Scientist: The target is an HTH LytTR-type domain-containing protein from Eubacteriales: MKLQIEHCPGEVQVTVRGPEDSAELQTIVALLQSESDRMWLLNEQQETVAVSPRDILWAEMVEDKVFVYTAGSVCRAPFSLAALELRWGVLGLFRCGKSTVVNLNAVQSLHSRPGGRIEALLPTGEKILISRRYAPALREKLQGGYEG

The starting minibinder is: SSFMGILEEFIEALKKAGGDKEKGIELFHEYFDKAAELYEKEAKRDPPKAYNDIFNALNWMLFALNKATGLTKEEKEALEEKILDLLKEIQKAQ

Computed backbone of the complex, before any changes:
Amino acid sequence: MKLQIEHCPGEVQVTVRGPEDSAELQTIVALLQSESDRMWLLNEQQETVAVSPRDILWAEMVEDKVFVYTAGSVCRAPFSLAALELRWGVLGLFRCGKSTVVNLNAVQSLHSRPGGRIEALLPTGEKILISRRYAPALREKLQGGYEG
Amino acid sequence: SSFMGILEEFIEALKKAGGDKEKGIELFHEYFDKAAELYEKEAKRDPPKAYNDIFNALNWMLFALNKATGLTKEEKEALEEKILDLLKEIQKAQ
């Protein structure tokens, strides 16, 4: 990938050039279209806060409540894991269990585990298990488009 | 008009309904339609922002409705599906 930066007055502009069917080009475009996205979440003080999807490490559903974890906080989301996956799967939010989503872009390392499972290590030291049911989809994503 | 404005108006209307679930669900559908209409206008200028805004507004409306009225699991899931169906349509149109 070649990067060119030009300083000029006016609004910031980005031009993406490449083959139309390039997975790398499609990923870059999706990232740019989502750059200003914010989730409206409820923090521990019951205040509404705006959180970038890129700052999410992982999310889980516990007793029908969705909790979203960043490096420094836990927030409550007013939406389902299915909605998270639908909206921000392009940013790496991957369903890794029945009640769990992990941000693949936040994963430091992946380790195979017995029974066809995979363990993802997060920057916080947390270990998130990708269950056997979801491991094939993870392997396909890492081979096809995730690594670009 | 704005998506935050729609959400704030919906929350105020819920307060006036006093926790009445049937009225709250009626209000949800009314404001859902208002949000969808606003999306059609805003998406002409800035589709990514309009999508992000309607995603947040609709999900917060459901959260507020459930908090105010105590929806059953089945009621909550039906409204979640309605939200997801619209969001899927928007995503396909992009």
């Amino acid at each position: 990938m070649k990067l060119q930066i030009e300083h000029c007055p006016g609004e910031v502009q980005v031009t993406v050039r490449g083959p139309e069917d390039s997975a790398e080009l499609q990923t870059i475009v999706a990232l740019l279209q989502s750059e200003s996205d914010r989730m409206w979440l409820l923090n521990e003080q019951q205040e509404t806060v705006a959180v970038s999807p890129r700052d999410i490490l992982w999310a889980e559903m516990v007793e029908d409540k969705v909790f979203v974890y960043t490096a420094g906080s836990v927030c409550r989301a007013p939406f389902s894991l299915a909605a998270l996956e639908l909206r921000w799967g392009v940013l790496g939010l991957f369903r890794c269990g029945k009640s769990t989503v992990v941000n693949l872009n936040a994963v430091q390392s992946l380790h195979s585990r017995p029974g066809g499972r995979i363990e993802a290590l997060l920057p916080t030291g947390e270990k998130i298990l990708i269950s056997r049911r979801y491991a094939p989809a993870l392997r396909e994503k890492l081979q096809g488009g995730y690594e670009g | 008009s704005s998506f935050m404005g729609i959400l704030e108006e919906f929350i105020e209307a819920l307060k006036k309904a006093g926790g009445d679930k049937e009225k709250g669900i009626e209000l949800f559908h009314e404001y859902f339609d208002k949000a969808a209409e606003l999306y059609e206008k805003e998406a002409k200028r800035d589709p990514p922002k309009a999508y992000n805004d309607i995603f947040n507004a609709l999900n917060w409306m459901l959260f507020a409705l459930n908090k105010a009225t105590g929806l059953t699991k089945e009621e909550k899931e039906a409204l979640e599906e309605k939200i997801l169906d619209l969001l899927k349509e928007i995503q396909k149109a992009q």

Every structure and binding outcome discussed here is computed rather than measured.

What happens to binding when the binder carries glutamine 91 to leucine? That glutamine, in helix 4, hydrogen-bonds to the backbone of target Leu86.

Colleague: Binding is predicted to deteriorate, so the starting design remains our reference. The leucine only grazes target Leu86, and its side chain cannot hydrogen-bond, which probably explains the loss.

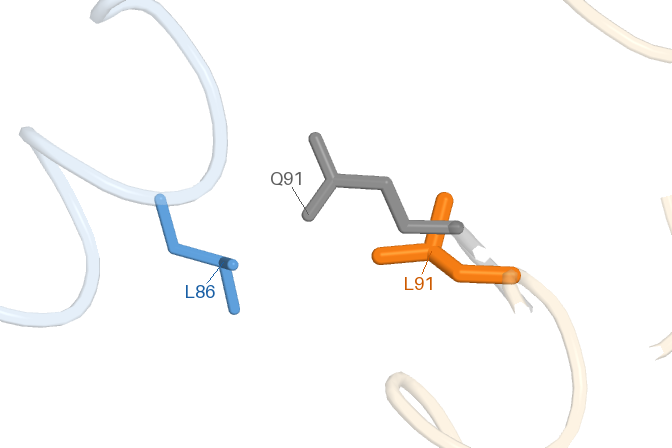
Glutamine 91 to leucine beside target Leu86, with the old side chain gray, the new one orange and the target blue. In every panel, a dashed line is a polar contact in that particular model; a bond that most other predictions lack is treated as absent in the text.

Scientist: How does phenylalanine 55 to valine, with leucine 84 to aspartate, look for binding? The phenylalanine, in helix 3, nestles among target Phe79, Ala83, Arg87 and Trp88. The leucine, in helix 4, meets target Ala82 and Ala83.

Colleague: Very poor; predicted binding deteriorates sharply, and no reliable pose emerges. Shrinking a ring and putting charge against a nonpolar patch could both hurt, but their effects can't be separated here.

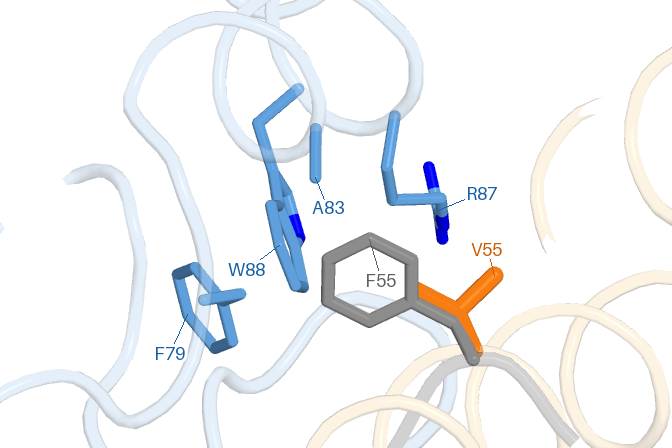
Phenylalanine 55 to valine, with target Phe79, Ala83, Arg87 and Trp88.

Scientist: What verdict would you give asparagine 56 to serine, in helix 3? The asparagine rests against target Trp40 and hydrogen-bonds to its backbone and that of target Arg38.

Colleague: Unfavourable; computed binding goes down. The binder shifts, bringing the serine against target Ala30. Binder Lys73 gains a salt bridge to target Asp64, but some packing against target Asp37, Trp40 and Arg87 disappears. Serine may be too short to keep the helix seated.

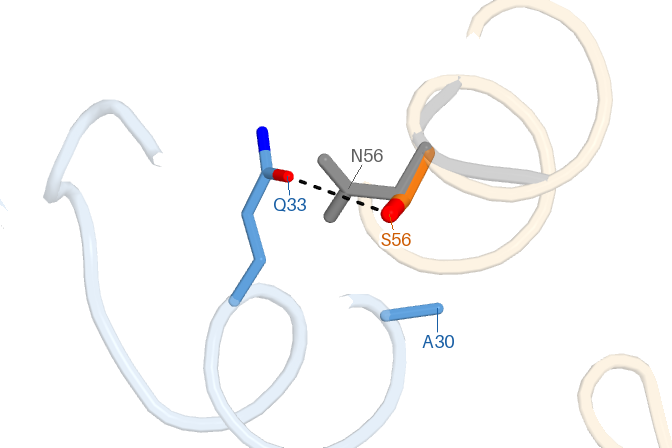
Asparagine 56 to serine near target Ala30 and Gln33, with the old binder overlaid on the new pose.

Scientist: Should I prioritize asparagine 52 to leucine with leucine 84 to glycine? The asparagine, in helix 3, touches target Asp37 and hydrogen-bonds to the backbone of target Arg38, while binder Leu84 covers the two target alanines.

Colleague: No, deprioritize it; expected binding falls steeply. This candidate can't be placed on the target with confidence. It gives up a hydrogen-bonding group and a packing side chain, and glycine tends to loosen helices, so either mutation could be responsible.

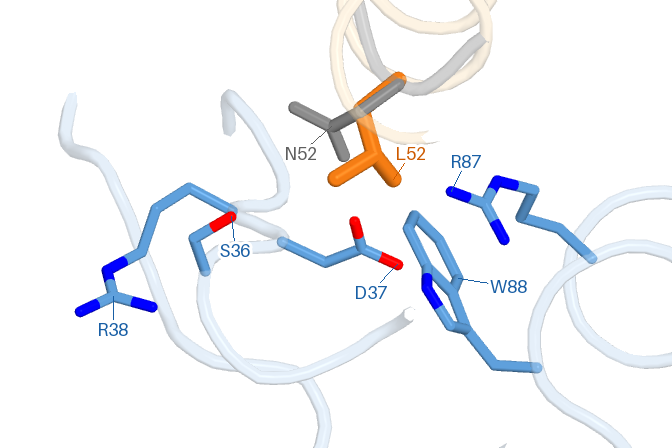
Asparagine 52 to leucine, overlaid on the earlier pose near target Asp37, Arg38 and Arg87.

Scientist: Which direction does binding move with that same asparagine 52 to histidine, plus alanine 57 to leucine? The alanine, also in helix 3, just brushes target Trp40.

Colleague: Nowhere much; predicted binding stays about flat, and the reference stands. The histidine hydrogen-bonds to the backbone of target Ser36, the leucine finds no lasting contact, and binder Asn56 loses its bonds to the target backbone. Gains and losses may roughly cancel.

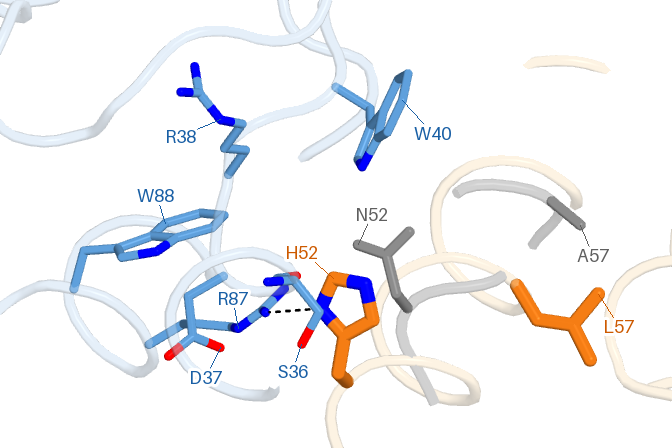
Asparagine 52 to histidine and alanine 57 to leucine, near target Ser36, Asp37, Arg38 and Trp40.

Scientist: What happens to binding with phenylalanine 63 to alanine and lysine 88 to glutamate? The phenylalanine, in helix 3, lies against target Leu42, Arg76 and Pro78, and the lysine, in helix 4, against target Leu86.

Colleague: Binding is predicted to deteriorate greatly. The glutamate still reaches target Leu86, but the alanine keeps only target Pro78. Losing the other contacts with nothing in exchange may be costly, as may the charge reversal.

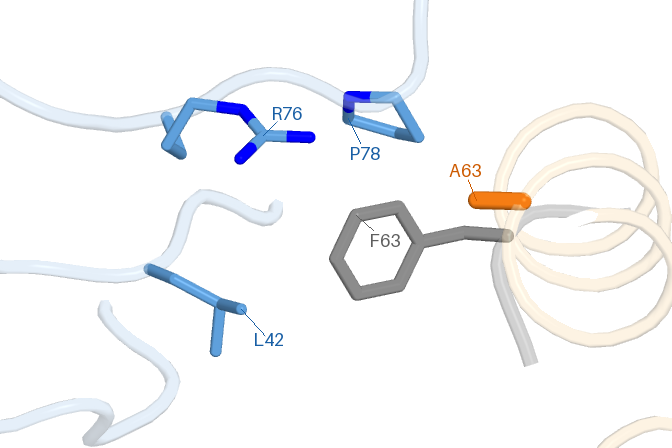
Phenylalanine 63 to alanine, with target Leu42, Arg76 and Pro78.

Scientist: How does lysine 76 to histidine look? This helix 4 lysine makes glancing contact with target Asp64.

Colleague: Poor; modelled binding deteriorates. The histidine has no consistent partner, and binder Leu84 comes away from target Ala82 and Ala83. Histidine is shorter and mostly uncharged, so it may forfeit an attraction to the aspartate that steadies helix 4.

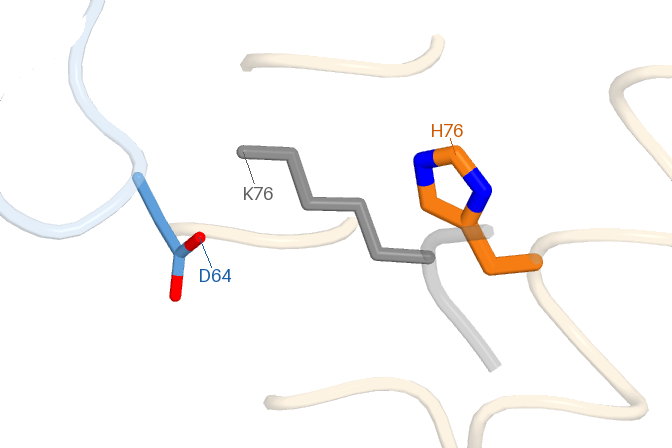
Lysine 76 to histidine, with target Asp64.

Scientist: What is your verdict on glutamine 91 to tryptophan, replacing the side chain that bonds to the backbone of target Leu86?

Colleague: Unfavourable; predicted binding goes down. The tryptophan merely skims target Val29, while binder Phe55 and Leu84 both lose target Ala83. As with leucine, a more hydrophobic side chain seems a poor trade for the glutamine's hydrogen bond.

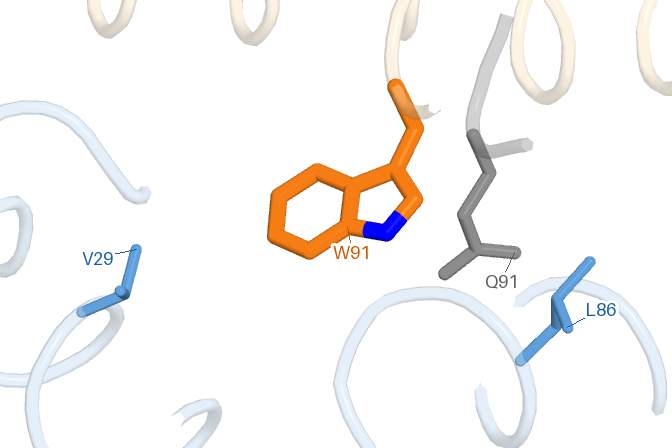
Glutamine 91 to tryptophan, with target Val29 and Leu86.

Scientist: Should I prioritize lysine 88 to glutamate alone, where the lysine leans on target Leu86?

Colleague: No; computed binding falls. Here the glutamate holds no steady contact, and packing on target Ala82 and Ala83 is lost, although binder Asp53 and Ala57 now meet target Trp40. Lysine's long chain may help seat helix 4. The drop is smaller than with phenylalanine 63 to alanine included, suggesting that the alanine does harm of its own.

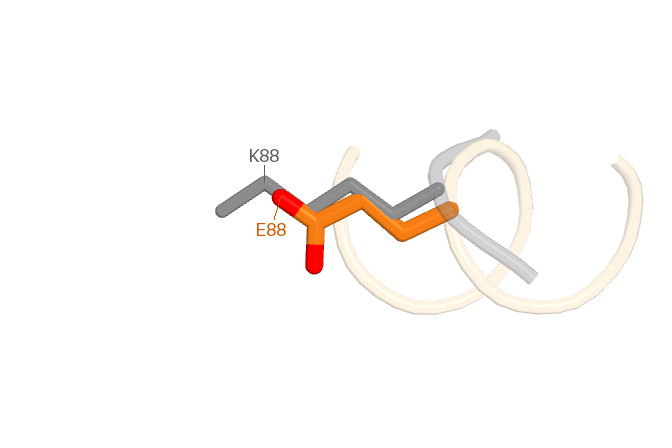
Lysine 88 to glutamate, with the old binder overlaid on the new pose.

Scientist: Which direction does binding move with isoleucine 11 to lysine, in helix 1, and glutamate 80 to aspartate, in helix 4? Neither original residue keeps contact with the target.

Colleague: Upward, in the predictions, and this candidate becomes the reference. The lysine makes no steady contact either, but the aspartate hydrogen-bonds to target Ser80, while binder Asn56 loses its bond to the backbone of target Trp40. The shorter acid plausibly positions its carboxylate better for the serine, though neither mutation is tested alone.

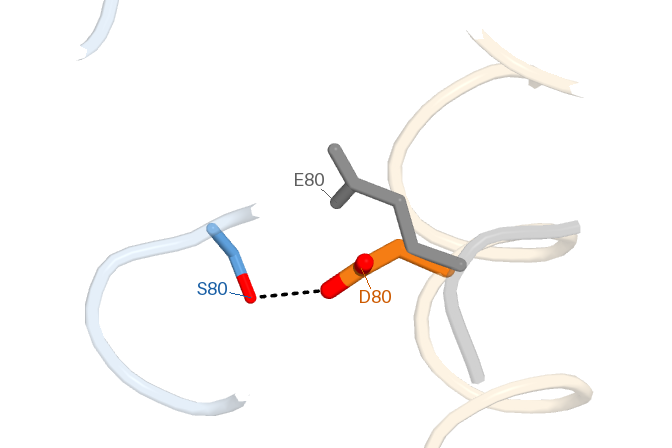
Glutamate 80 to aspartate, with target Ser80.

Scientist: What happens to binding when this reference carries tryptophan 60 to phenylalanine? The tryptophan, in helix 3, contacts target Trp40, Leu41, Leu42 and Pro78, and hydrogen-bonds to the backbone of target Trp40.

Colleague: Binding is predicted to improve, so this mutation joins the reference. The phenylalanine keeps only the packing against target Trp40 and Pro78. The contacts don't explain the gain; perhaps the smaller ring fits more easily.

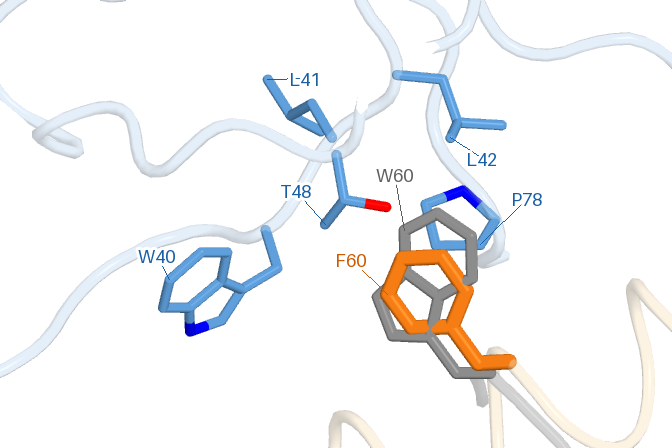
Tryptophan 60 to phenylalanine, with target Trp40, Leu41, Leu42 and Pro78.

Scientist: How does lysine 88 to glutamine, with glutamine 91 to glutamate, look? Both original residues touch target Leu86, the glutamine also bonding to its backbone.

Colleague: Very poor; expected binding deteriorates sharply. Neither replacement stays on the target, and helix 4 also loses its hydrogen bonds to target Asp64 and Ser80. Charged glutamate cannot donate a hydrogen bond as glutamine does, which may help release the helix, but either mutation could contribute.

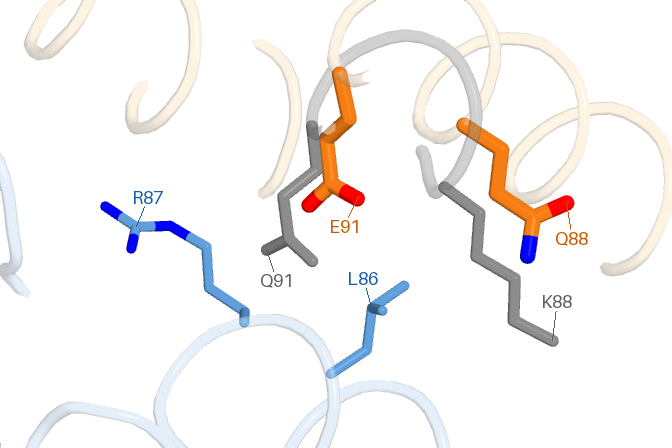
Lysine 88 to glutamine and glutamine 91 to glutamate, with target Leu86 and Arg87.

Scientist: What verdict would you give asparagine 52 to tyrosine with glutamine 91 to asparagine? In this reference, binder Asn52 only brushes target Arg38 and Arg87, while the glutamine holds target Leu86.

Colleague: Strongly unfavourable; predicted binding goes far down. Without a trustworthy pose, there are no contacts to explain why. The tyrosine might crowd the interface, or the shorter amide might fall short of the target backbone.

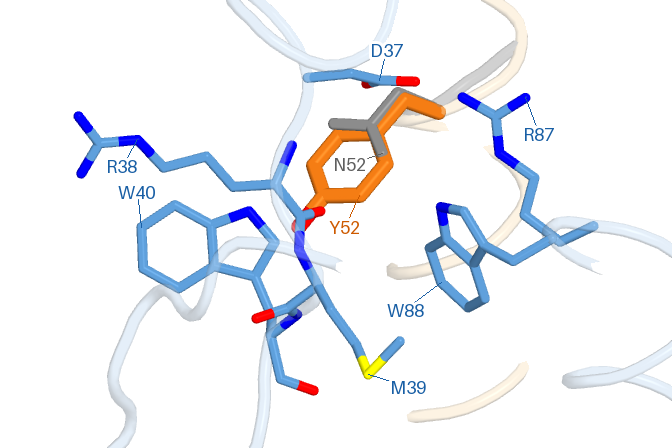
Asparagine 52 to tyrosine, overlaid on the earlier pose near target Arg38, Trp40 and Arg87.

Scientist: Should I prioritize asparagine 59 to serine? That helix 3 asparagine sits against target Phe79.

Colleague: No, deprioritize it; modelled binding falls a long way. The serine still touches target Phe79, and binder Asn52 and Asn56 bond to the backbone of target Arg38, but helix 4 loses contacts with target Asp64, Ser80 and Ala82. The asparagine may set a spacing that lets both helices engage together.

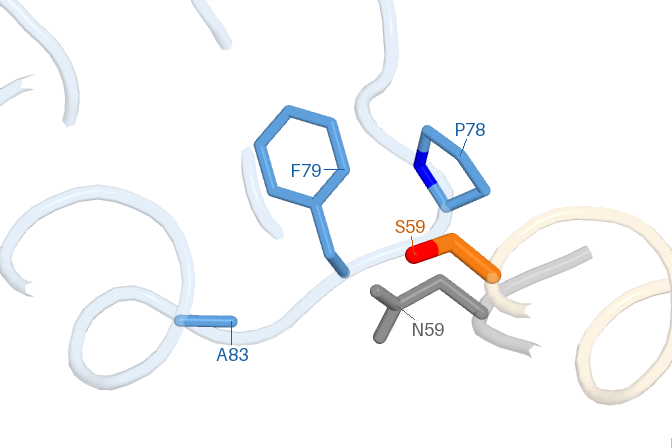
Asparagine 59 to serine, with target Pro78, Phe79 and Ala83.

Scientist: Which direction does binding move with phenylalanine 63 to aspartate and lysine 67 to glutamate, both in helix 3? The ring covers target Leu42, Arg76 and Pro78, and the lysine has no regular target partner.

Colleague: Upward, as computed, and the reference takes on both mutations. The aspartate keeps target Pro78 and forms a salt bridge with target Arg76, which the glutamate lightly touches. Unlike alanine, aspartate offers a charge pair in exchange for the lost packing. An acidic patch probably suits that arginine, though the credit can't be divided.

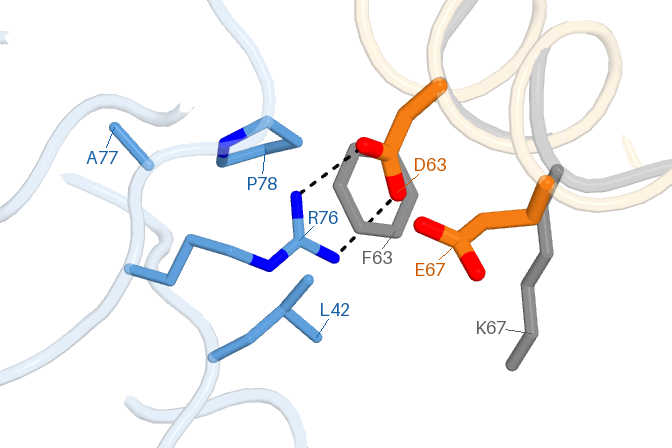
Phenylalanine 63 to aspartate and lysine 67 to glutamate, with target Leu42, Arg76 and Pro78.

Scientist: What happens to binding with phenylalanine 60 to tyrosine and lysine 76 to glutamate? The ring meets target Trp40 and Pro78, and the lysine now hydrogen-bonds to the backbone of target Asp64.

Colleague: Binding is predicted to deteriorate severely, so the reference stays. The binder adopts a different pose, with the tyrosine on target Pro114 and the glutamate in a salt bridge with target Arg132. Repulsion from target Asp64, a poorly accommodated hydroxyl, or both may disfavour the original pose.

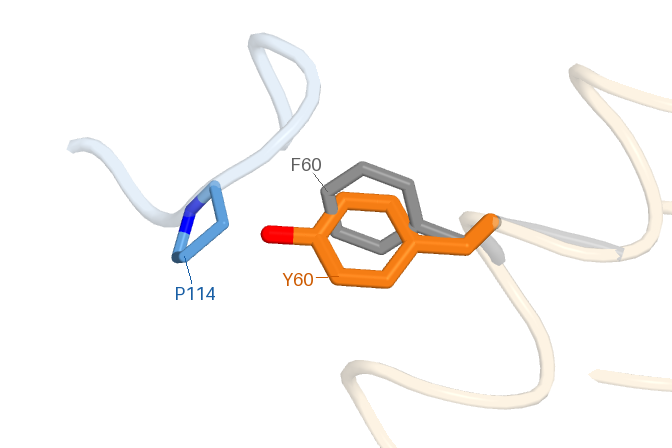
Phenylalanine 60 to tyrosine near target Pro114, with the old binder overlaid on the new pose.

Scientist: Which candidate is best overall?

Colleague: The one combining isoleucine 11 to lysine, tryptophan 60 to phenylalanine, phenylalanine 63 to aspartate, lysine 67 to glutamate and glutamate 80 to aspartate. It is predicted to bind far better than the starting design, with a confidently modelled interface.

Its sequence is: SSFMGILEEFKEALKKAGGDKEKGIELFHEYFDKAAELYEKEAKRDPPKAYNDIFNALNFMLDALNEATGLTKEEKEALDEKILDLLKEIQKAQ

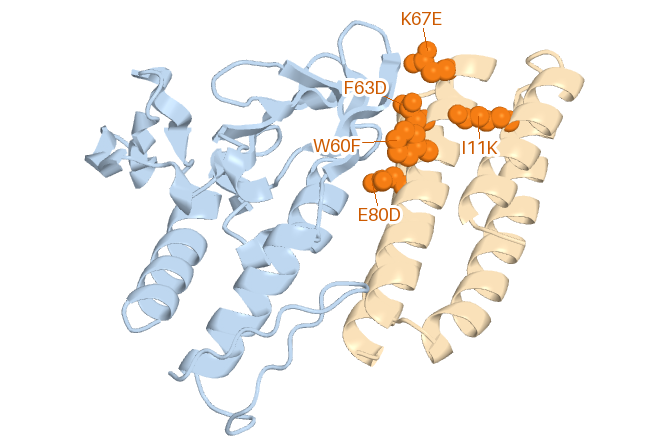
The final complex, with the target pale blue, the binder pale orange and the mutated side chains as orange spheres.

Scientist: What does this target want from a binder?

Colleague: The predictions favour a nonpolar centre with polar contacts around it, carried by helices 3 and 4. On helix 3, that means phenylalanine at 55 against target Phe79, Ala83, Arg87 and Trp88, and phenylalanine over tryptophan at 60 against target Trp40 and Pro78. Asparagine is preferred to serine at 56 and especially 59, and an acidic pair at 63 and 67 suits target Arg76.

On helix 4, they favour lysine at 76 for target Asp64, aspartate at 80 for target Ser80, and leucine at 84 for target Ala82 and Ala83. Lysine at 88 and glutamine at 91 hold target Leu86. The evidence for binder positions 55, 63, 67, 80 and 84 comes from paired mutations, so those individual preferences are less certain.

The predictions argue against shrinking a packing side chain with no compensating fit or interaction, placing an acid at 88, or giving up the lysine at 76 or the hydrogen-bonding glutamine at 91.